# Binder mutations at a nucleoside-diphosphate sugar epimerase

A histidine, set between a glutamate and a proline in a surface loop, marked one edge of this site on the nucleoside-diphosphate sugar epimerase from Corynebacterium sp. 13CS0277. A 90-residue minibinder lay against that loop and reached across a hydrophobic patch to a stretch rich in glycine and alanine. All structures and outcomes here were computed, with a prediction rather than an experiment deciding each comparison.

Target sequence: MGVRWAAMTQTVLIFGAHGRVARLATPLLAERGCKVLGVIRQPAHAEDVRADGAEPMLVDALSMNVDELAALMEPADVVVWSAGAAGRGGAEMTMAVDRDLALRVAEAAARTGTRLIMVSFVRMAVPAEHPLRTYSVAKRAADAGIRDLGYHEGLRYVILGPTALSDEPATGIAVIAEGDTAAAATPTSRALVAQVIAHYALQDDLPCVTVDFSDGVQATAEVLP

Starting binder: MSRYTETEERDDEGRVTVTVRDADTGEVVESFTIDPDEFFAANRGLTHIAIARKVAAEHGQDPDDPELVYWLFLAFMLLSHMDDDDGVVR

Predicted complex (target, then binder):
Amino acid sequence: MGVRWAAMTQTVLIFGAHGRVARLATPLLAERGCKVLGVIRQPAHAEDVRADGAEPMLVDALSMNVDELAALMEPADVVVWSAGAAGRGGAEMTMAVDRDLALRVAEAAARTGTRLIMVSFVRMAVPAEHPLRTYSVAKRAADAGIRDLGYHEGLRYVILGPTALSDEPATGIAVIAEGDTAAAATPTSRALVAQVIAHYALQDDLPCVTVDFSDGVQATAEVLP
Amino acid sequence: MSRYTETEERDDEGRVTVTVRDADTGEVVESFTIDPDEFFAANRGLTHIAIARKVAAEHGQDPDDPELVYWLFLAFMLLSHMDDDDGVVR
Repeated sequence: MGVRWAAMTQTVLIFGAHGRVARLATPLLAERGCKVLGVIRQPAHAEDVRADGAEPMLVDALSMNVDELAALMEPADVVVWSAGAAGRGGAEMTMAVDRDLALRVAEAAARTGTRLIMVSFVRMAVPAEHPLRTYSVAKRAADAGIRDLGYHEGLRYVILGPTALSDEPATGIAVIAEGDTAAAATPTSRALVAQVIAHYALQDDLPCVTVDFSDGVQATAEVLP
Repeated sequence: MSRYTETEERDDEGRVTVTVRDADTGEVVESFTIDPDEFFAANRGLTHIAIARKVAAEHGQDPDDPELVYWLFLAFMLLSHMDDDDGVVR
């Protein structure tokens, strides 16, 4: 990076810091000189997050309003959303977390001028009677609200749409066109998602687009917008 | 219009029961309970589609039935995004 911005140190706030994607992303960010603040809900997760190279922040994010979230992210240059309801509490909790809390975080980021990296879900058709449809609806609603904040409030963002997640080693990348159902069947390693997060966290701006992707054969730096 | 319906239910211990039913009759075609972390670890190296075919075969169903395999694949896709440790709940 040839840009000398913010004293060449980025502060990155991660929601979902003990999740498998975030636990791969944090060491990459720390190795590249970022200060990482990791939001956790469970005190027991603090030592792992610290070992990854982040400062753990134990908060009940679900209970926080936009003003409280904005205060939390004041020290951050970039916020990463890598959290979810994890299938607990049914469809209502999925909407409360994956849509509503994610959008409160995005609104706070817009207010503070913090850039947003949203870990979303690949844009694909999902049958109405499948539980993945509820998850997809929540992500699509959050994605749309983020785009609206970009247009109306100047939020700088990137929305990441990985396919089904694997624990295989990362390869290169393939960018997926919206609606390409066949391409959406190729898995995305969590390690690749972490690499994409790190790629964007180091930028001094974000492209304000959705990037759907999987593991593939292309170099990440050559194909990401 | 789908041939199948599906439910996925996570219990208090984090285990998930996947149930796939024939949409017309309501009869269970597939049902299994897994710990997602143990399940994906046991299937490391396989794509989610390959896991779906394997599960169908193990339970006496047709691993070449494209609609059944696709519904199981979507179940495993959802499970892969349900990371119990990245939650903001509790």

Each mutant was made from the best design so far and compared with it. Mutated positions always belong to the binder.

## The histidine loop and the opposite rim

The first mutation was W71→Y in the binder's third helix. The tryptophan lay against target P127, E129 and H130, with a backbone hydrogen bond to H130. Predicted binding was essentially unchanged, and W71 stayed. Tyrosine kept that bond and touched H130 and P131, suggesting that the broad indole ring was dispensable.

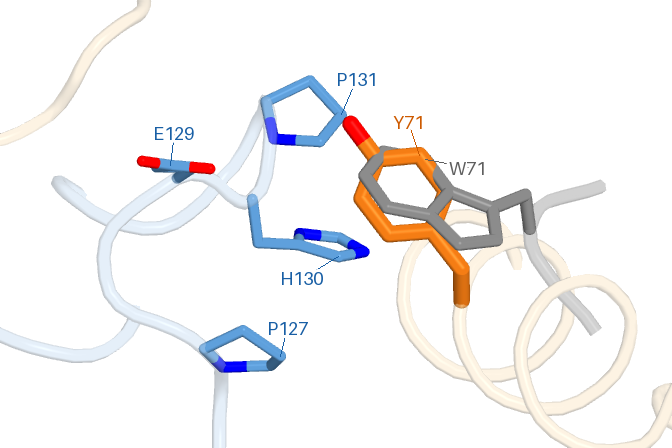
W71→Y beside target P127, E129, H130 and P131, with the old side chain gray, the new one orange and target residues blue. In every panel, a dashed line is a polar contact in that particular model; the text counts only contacts that most of the models share.

In H48→F/R90→G, the second-helix histidine had touched target A164 and P187 and hydrogen-bonded to the L165 backbone, while the terminal arginine sat near the like-charged target R88. Predicted affinity fell sharply. Phenylalanine retained only A164, glycine grazed target R41, and binder D83 lost contacts with target G19 and R20. Either mutation could have been responsible.

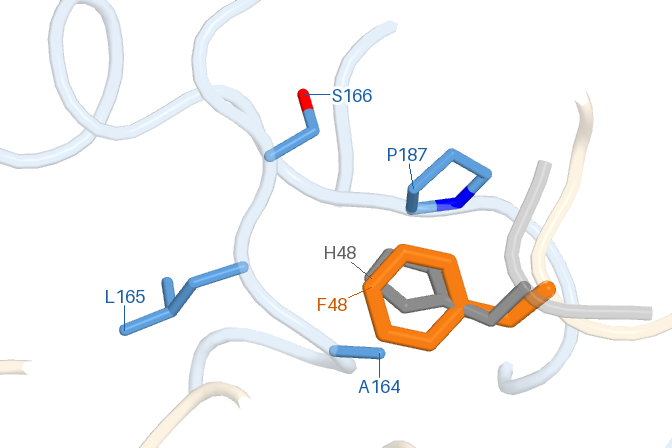
H48→F with target A164, L165, S166 and P187.

E6→M/E8→I replaced two glutamates on the first strand. E6 had hydrogen-bonded to target H130 and rested on H130 and P131, which E8 only brushed. This mutant was predicted to bind better and became the best design so far. M6 packed against P131, and I8 against P131 and L132. Nonpolar side chains probably suited this proline and leucine surface better than carboxylates, though the credit could not be divided.

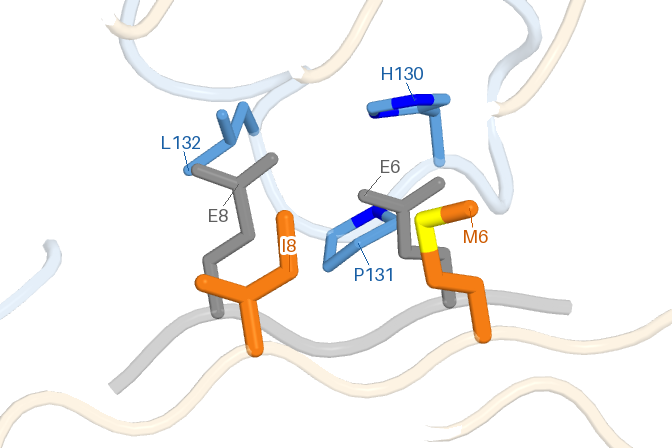
E6→M/E8→I with target H130, P131 and L132.

Next came T47→L/W71→N. The loop threonine touched target P187, and the tryptophan now covered target P127, E129, H130 and P131. The pair ranked far worse. Leucine still reached P187, asparagine kept only H130, including the backbone bond, and binder H48 lost its bond to target L165. Disturbance on either side of the site could have explained the drop.

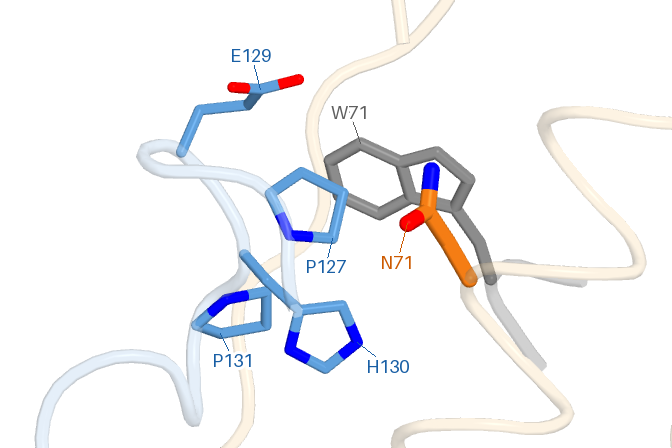
W71→N with target P127, E129, H130 and P131.

## The binder's tail and outlying contacts

D85→E lengthened a tail residue that had no consistent target partner in this design. Predicted affinity barely moved, so aspartate remained. The glutamate touched target A83 and G84, hydrogen-bonded to Y135 and formed a salt bridge with K139, but also approached D98. Repulsion from that aspartate may have offset the gains.

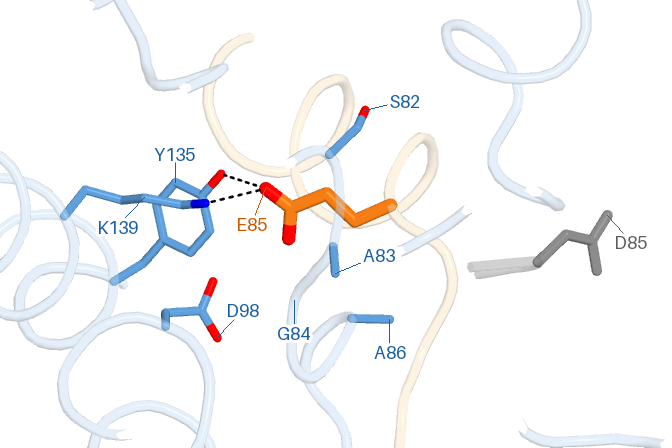
D85→E, with the old binder laid onto the new pose, among target S82, A83, G84, A86, D98, Y135 and K139.

T7→Q/R44→Q changed a threonine that skimmed target P131 and an arginine that formed a salt bridge with target E168. The mutant ranked about the same and was set aside. Q7 remained marginal, and Q44 made only glancing contact with target D167 and E168, so the salt bridge appeared to contribute little.

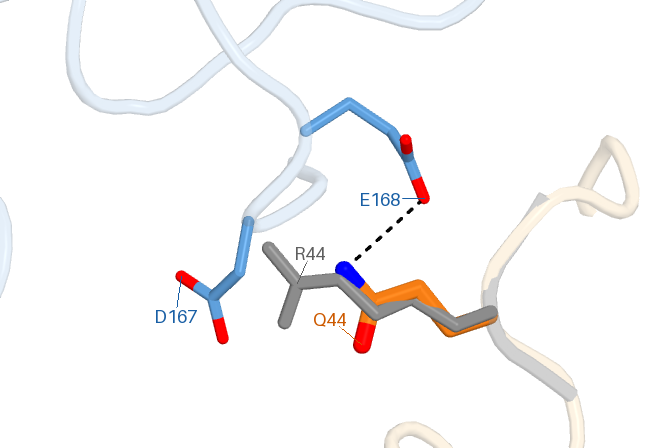
R44→Q near target D167 and E168.

G87→P altered a tail glycine whose backbone hydrogen-bonded to that of target R41. Predicted binding stayed level, and glycine was retained. Proline, which has no backbone NH, gave up that bond and settled against target A86 and R88, while binder D85 and D86 found new partners. The tail seemed able to trade one arrangement for another.

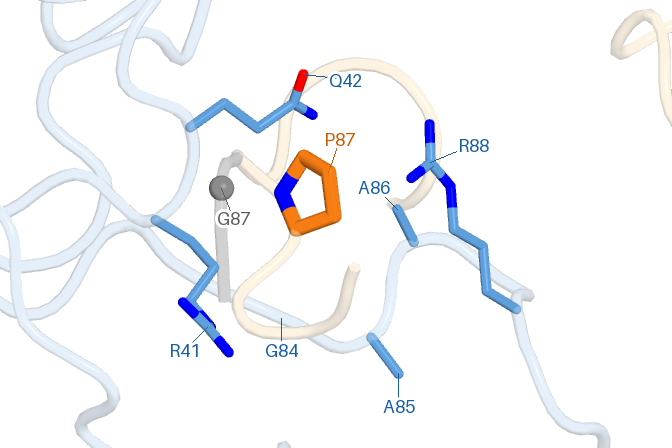
G87→P with target R41, Q42, G84, A85, A86 and R88.

D37→S removed a first-helix carboxylate paired with target R20. There was no clear shift in predicted affinity, and the mutation was not kept. Serine found no lasting partner, implying that this salt bridge was also expendable.

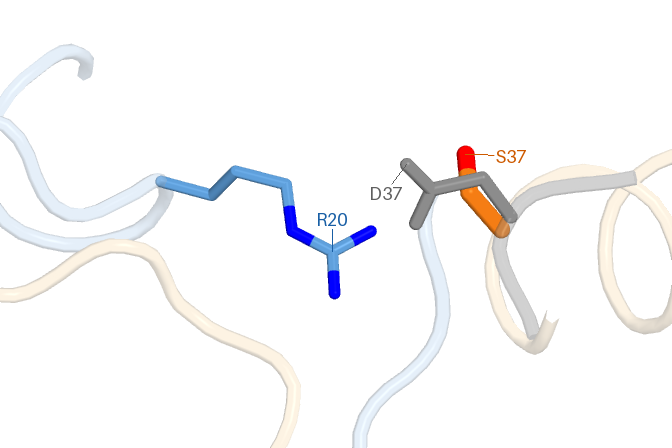
D37→S opposite target R20.

D37→E/L74→F combined a longer acid at that salt-bridge position with replacement of a third-helix leucine lying on target V126, P127 and H130. Predicted binding was reduced. E37 made no stable contact. F74 added target M124, but neighboring binder L78 lost target V126. Since serine had shed the salt bridge harmlessly, crowding by phenylalanine was the likelier cause, although it was not tested alone.

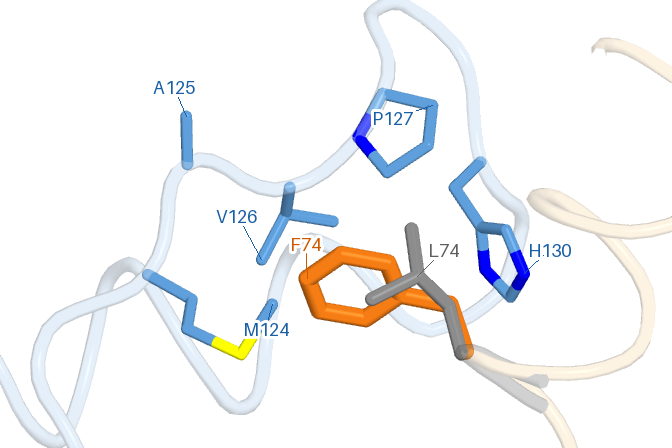
L74→F with target M124, A125, V126, P127 and H130.

R90→Y replaced the terminal arginine, which in this design only grazed target R41. The ranking hardly changed, and R90 stayed. Tyrosine packed on target L62, A85, M93 and V97 and hydrogen-bonded to the A85 and R88 backbones. Losses elsewhere, including that of binder M77 against target M124, may have cancelled the benefit.

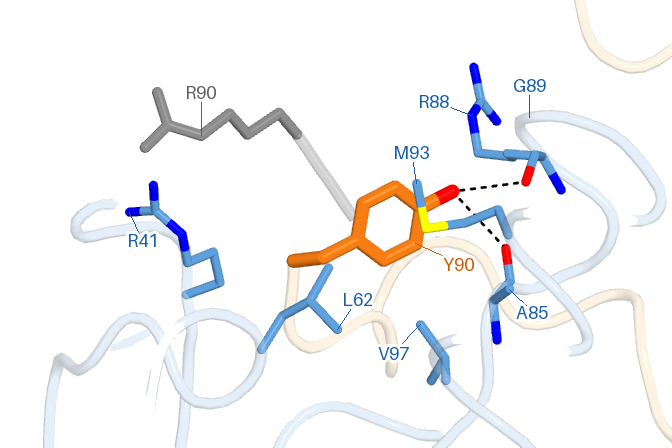
R90→Y, with the old binder laid onto the new pose, among target R41, L62, A85, R88, G89, M93 and V97.

## The helical face

W71→K again replaced the tryptophan spanning target P127, E129, H130 and P131. Predicted affinity rose, and K71 joined M6 and I8 in the best design so far. Lysine touched only H130 and preserved the backbone bond. Elsewhere, binder M6 gained target H130, and binder R10 and D12 bonded to target A86 and R88. A flexible side chain may have let the binder settle differently, since the local contacts alone did not explain the gain.

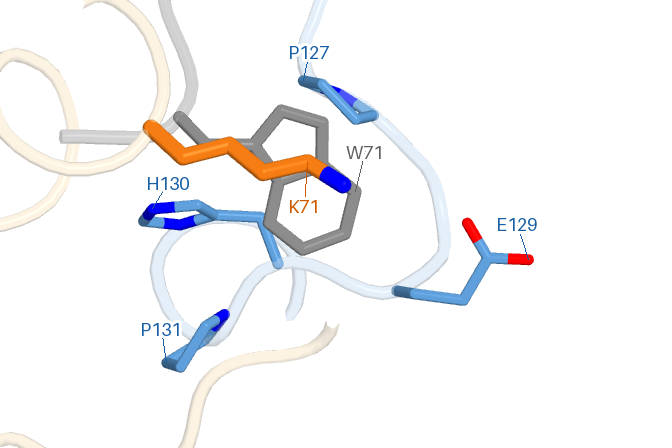
W71→K with target P127, E129, H130 and P131.

H48→F was then tried alone, removing the histidine that touched target A164 and bonded to the L165 backbone. Predicted binding was unchanged, and histidine was kept. Phenylalanine lay on A164 and P187, apparently compensating for the missing bond. This cast suspicion on R90→G, or the combination, in the earlier double mutant, although the background had since changed.

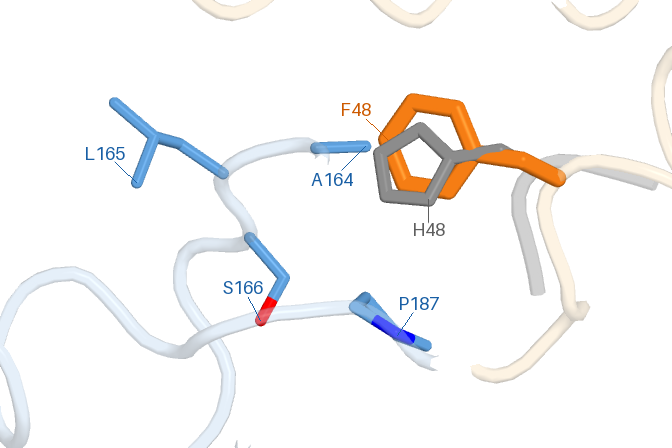
H48→F on its own, with target A164, L165, S166 and P187.

K71→E reversed the charge of the residue resting on target H130. It ranked about level with lysine, which stayed. Glutamate retained the backbone bond but not the packing. The advantage over tryptophan therefore seemed not to depend on positive charge.

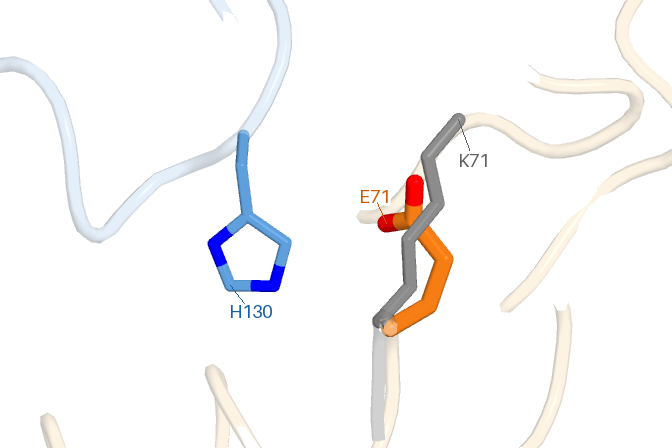
K71→E beside target H130.

In I8→Q/H81→I, the isoleucine had touched target P131. The histidine, at the end of the third helix, had nestled against target F121, Y135 and L165 and hydrogen-bonded to the T163 backbone. The mutant was predicted to bind worse. Q8 still touched P131, whereas I81 kept F121 and Y135 but lost L165 and T163. Binder H48 also lost its bond to target L165. Position 81 looked the likelier cause, without being isolated.

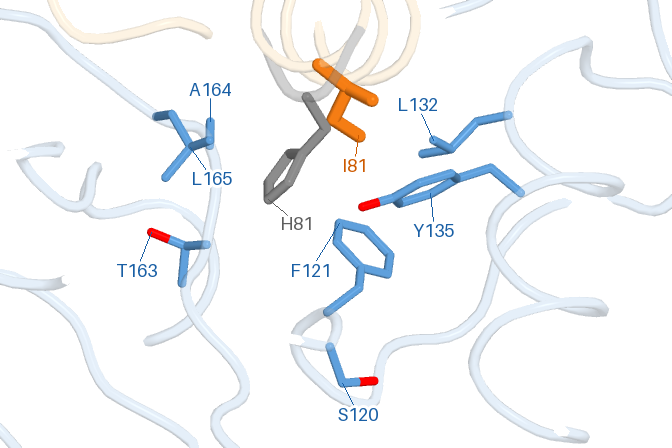
H81→I with target S120, F121, L132, Y135, T163, A164 and L165.

M77→F/V88→F enlarged two hydrophobic residues: the methionine lay on target F121, M124 and A164, and the tail valine on target V97 and L101. Predicted affinity fell. Both rings kept those partners and added others, F77 reaching target V122 and T163, and F88 target R41, A61 and A83. However, binder M6 and K71 no longer packed on target H130, and binder F73 left target A185. Extra bulk at either position may have shifted the binder.

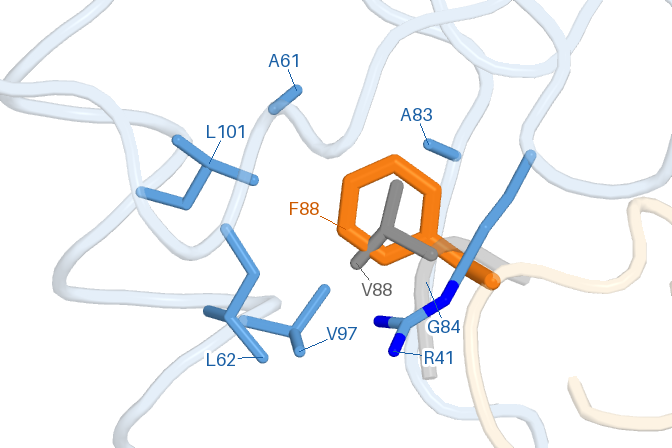
V88→F with target R41, A61, L62, A83, G84, V97 and L101.

## The glycine-rich loop and the adjoining patch

R10→Y changed a first-strand arginine that hydrogen-bonded to the target A86 backbone and lay against target R88. Predicted binding was much the same, so R10 remained. Tyrosine kept the A86 bond and touched target G87, suggesting that no charge was needed here.

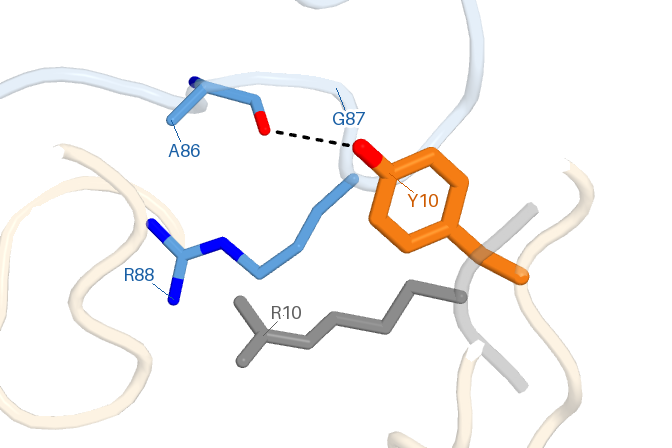
R10→Y with target A86, G87 and R88.

G14→A/H81→A altered a second-strand glycine at the fringe of target R88, along with the histidine contacting target F121, Y135, T163 and L165. The fall in predicted affinity was large. A14 had no steady partner. A81 still touched F121 and Y135, with a backbone bond to the latter, but lost T163 and L165. Those same losses had accompanied isoleucine, pointing again to the histidine, though replacing the glycine might also have strained the binder.

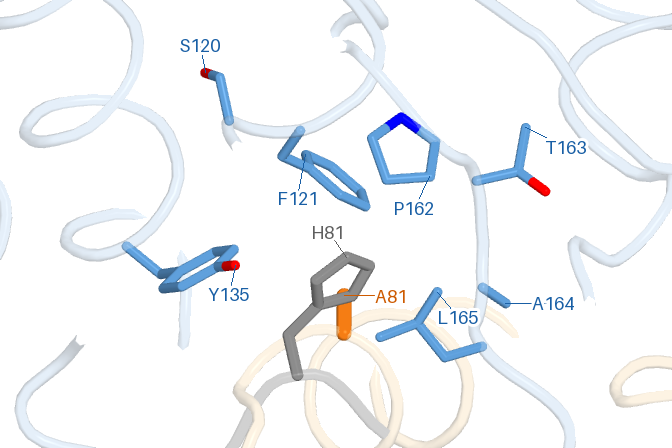
H81→A with target S120, F121, Y135, P162, T163, A164 and L165.

R10→M replaced the arginine contacting target A86 and R88 with a nonpolar chain. The mutant ranked about the same and was not adopted. Methionine lay on target G87 and R88 without the A86 bond, so that bond too appeared optional.

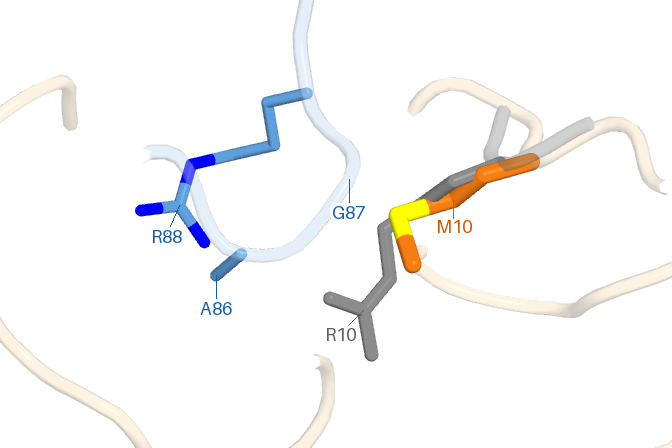
R10→M with target A86, G87 and R88.

## What the predictions favored

The best design overall carried E6→M/E8→I/W71→K. It ranked far better than the start, and its interface was predicted with confidence.

Final binder: MSRYTMTIERDDEGRVTVTVRDADTGEVVESFTIDPDEFFAANRGLTHIAIARKVAAEHGQDPDDPELVYKLFLAFMLLSHMDDDDGVVR

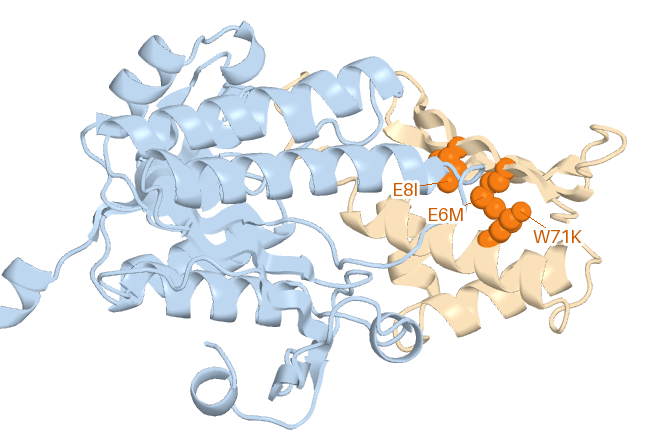
The final complex, with the target pale blue, the binder pale orange and side chains that differ from the start shown as orange spheres.

The predictions favored a hydrophobic helical face, with binder L74, M77 and L78 covering target F121, M124, P127, L132 and Y135. Beside them, binder H81 combined ring packing with a hydrogen bond to the target T163 backbone and looked worth preserving, though it was only ever changed in double mutants. At target H130 and P131, the preference was for nonpolar residues at binder positions 6 and 8, taken as a pair, and a long, flexible polar residue of either charge at 71.

Binder positions 10 and 48 tolerated the single replacements tried, and neither the outlying salt bridges nor extra tail contacts made a clear predicted difference. The changes to avoid, all inferred from double mutants, were phenylalanine at 74, phenylalanines at 77 and 88 together, isoleucine or alanine at 81, and the pairs H48→F/R90→G and T47→L/W71→N.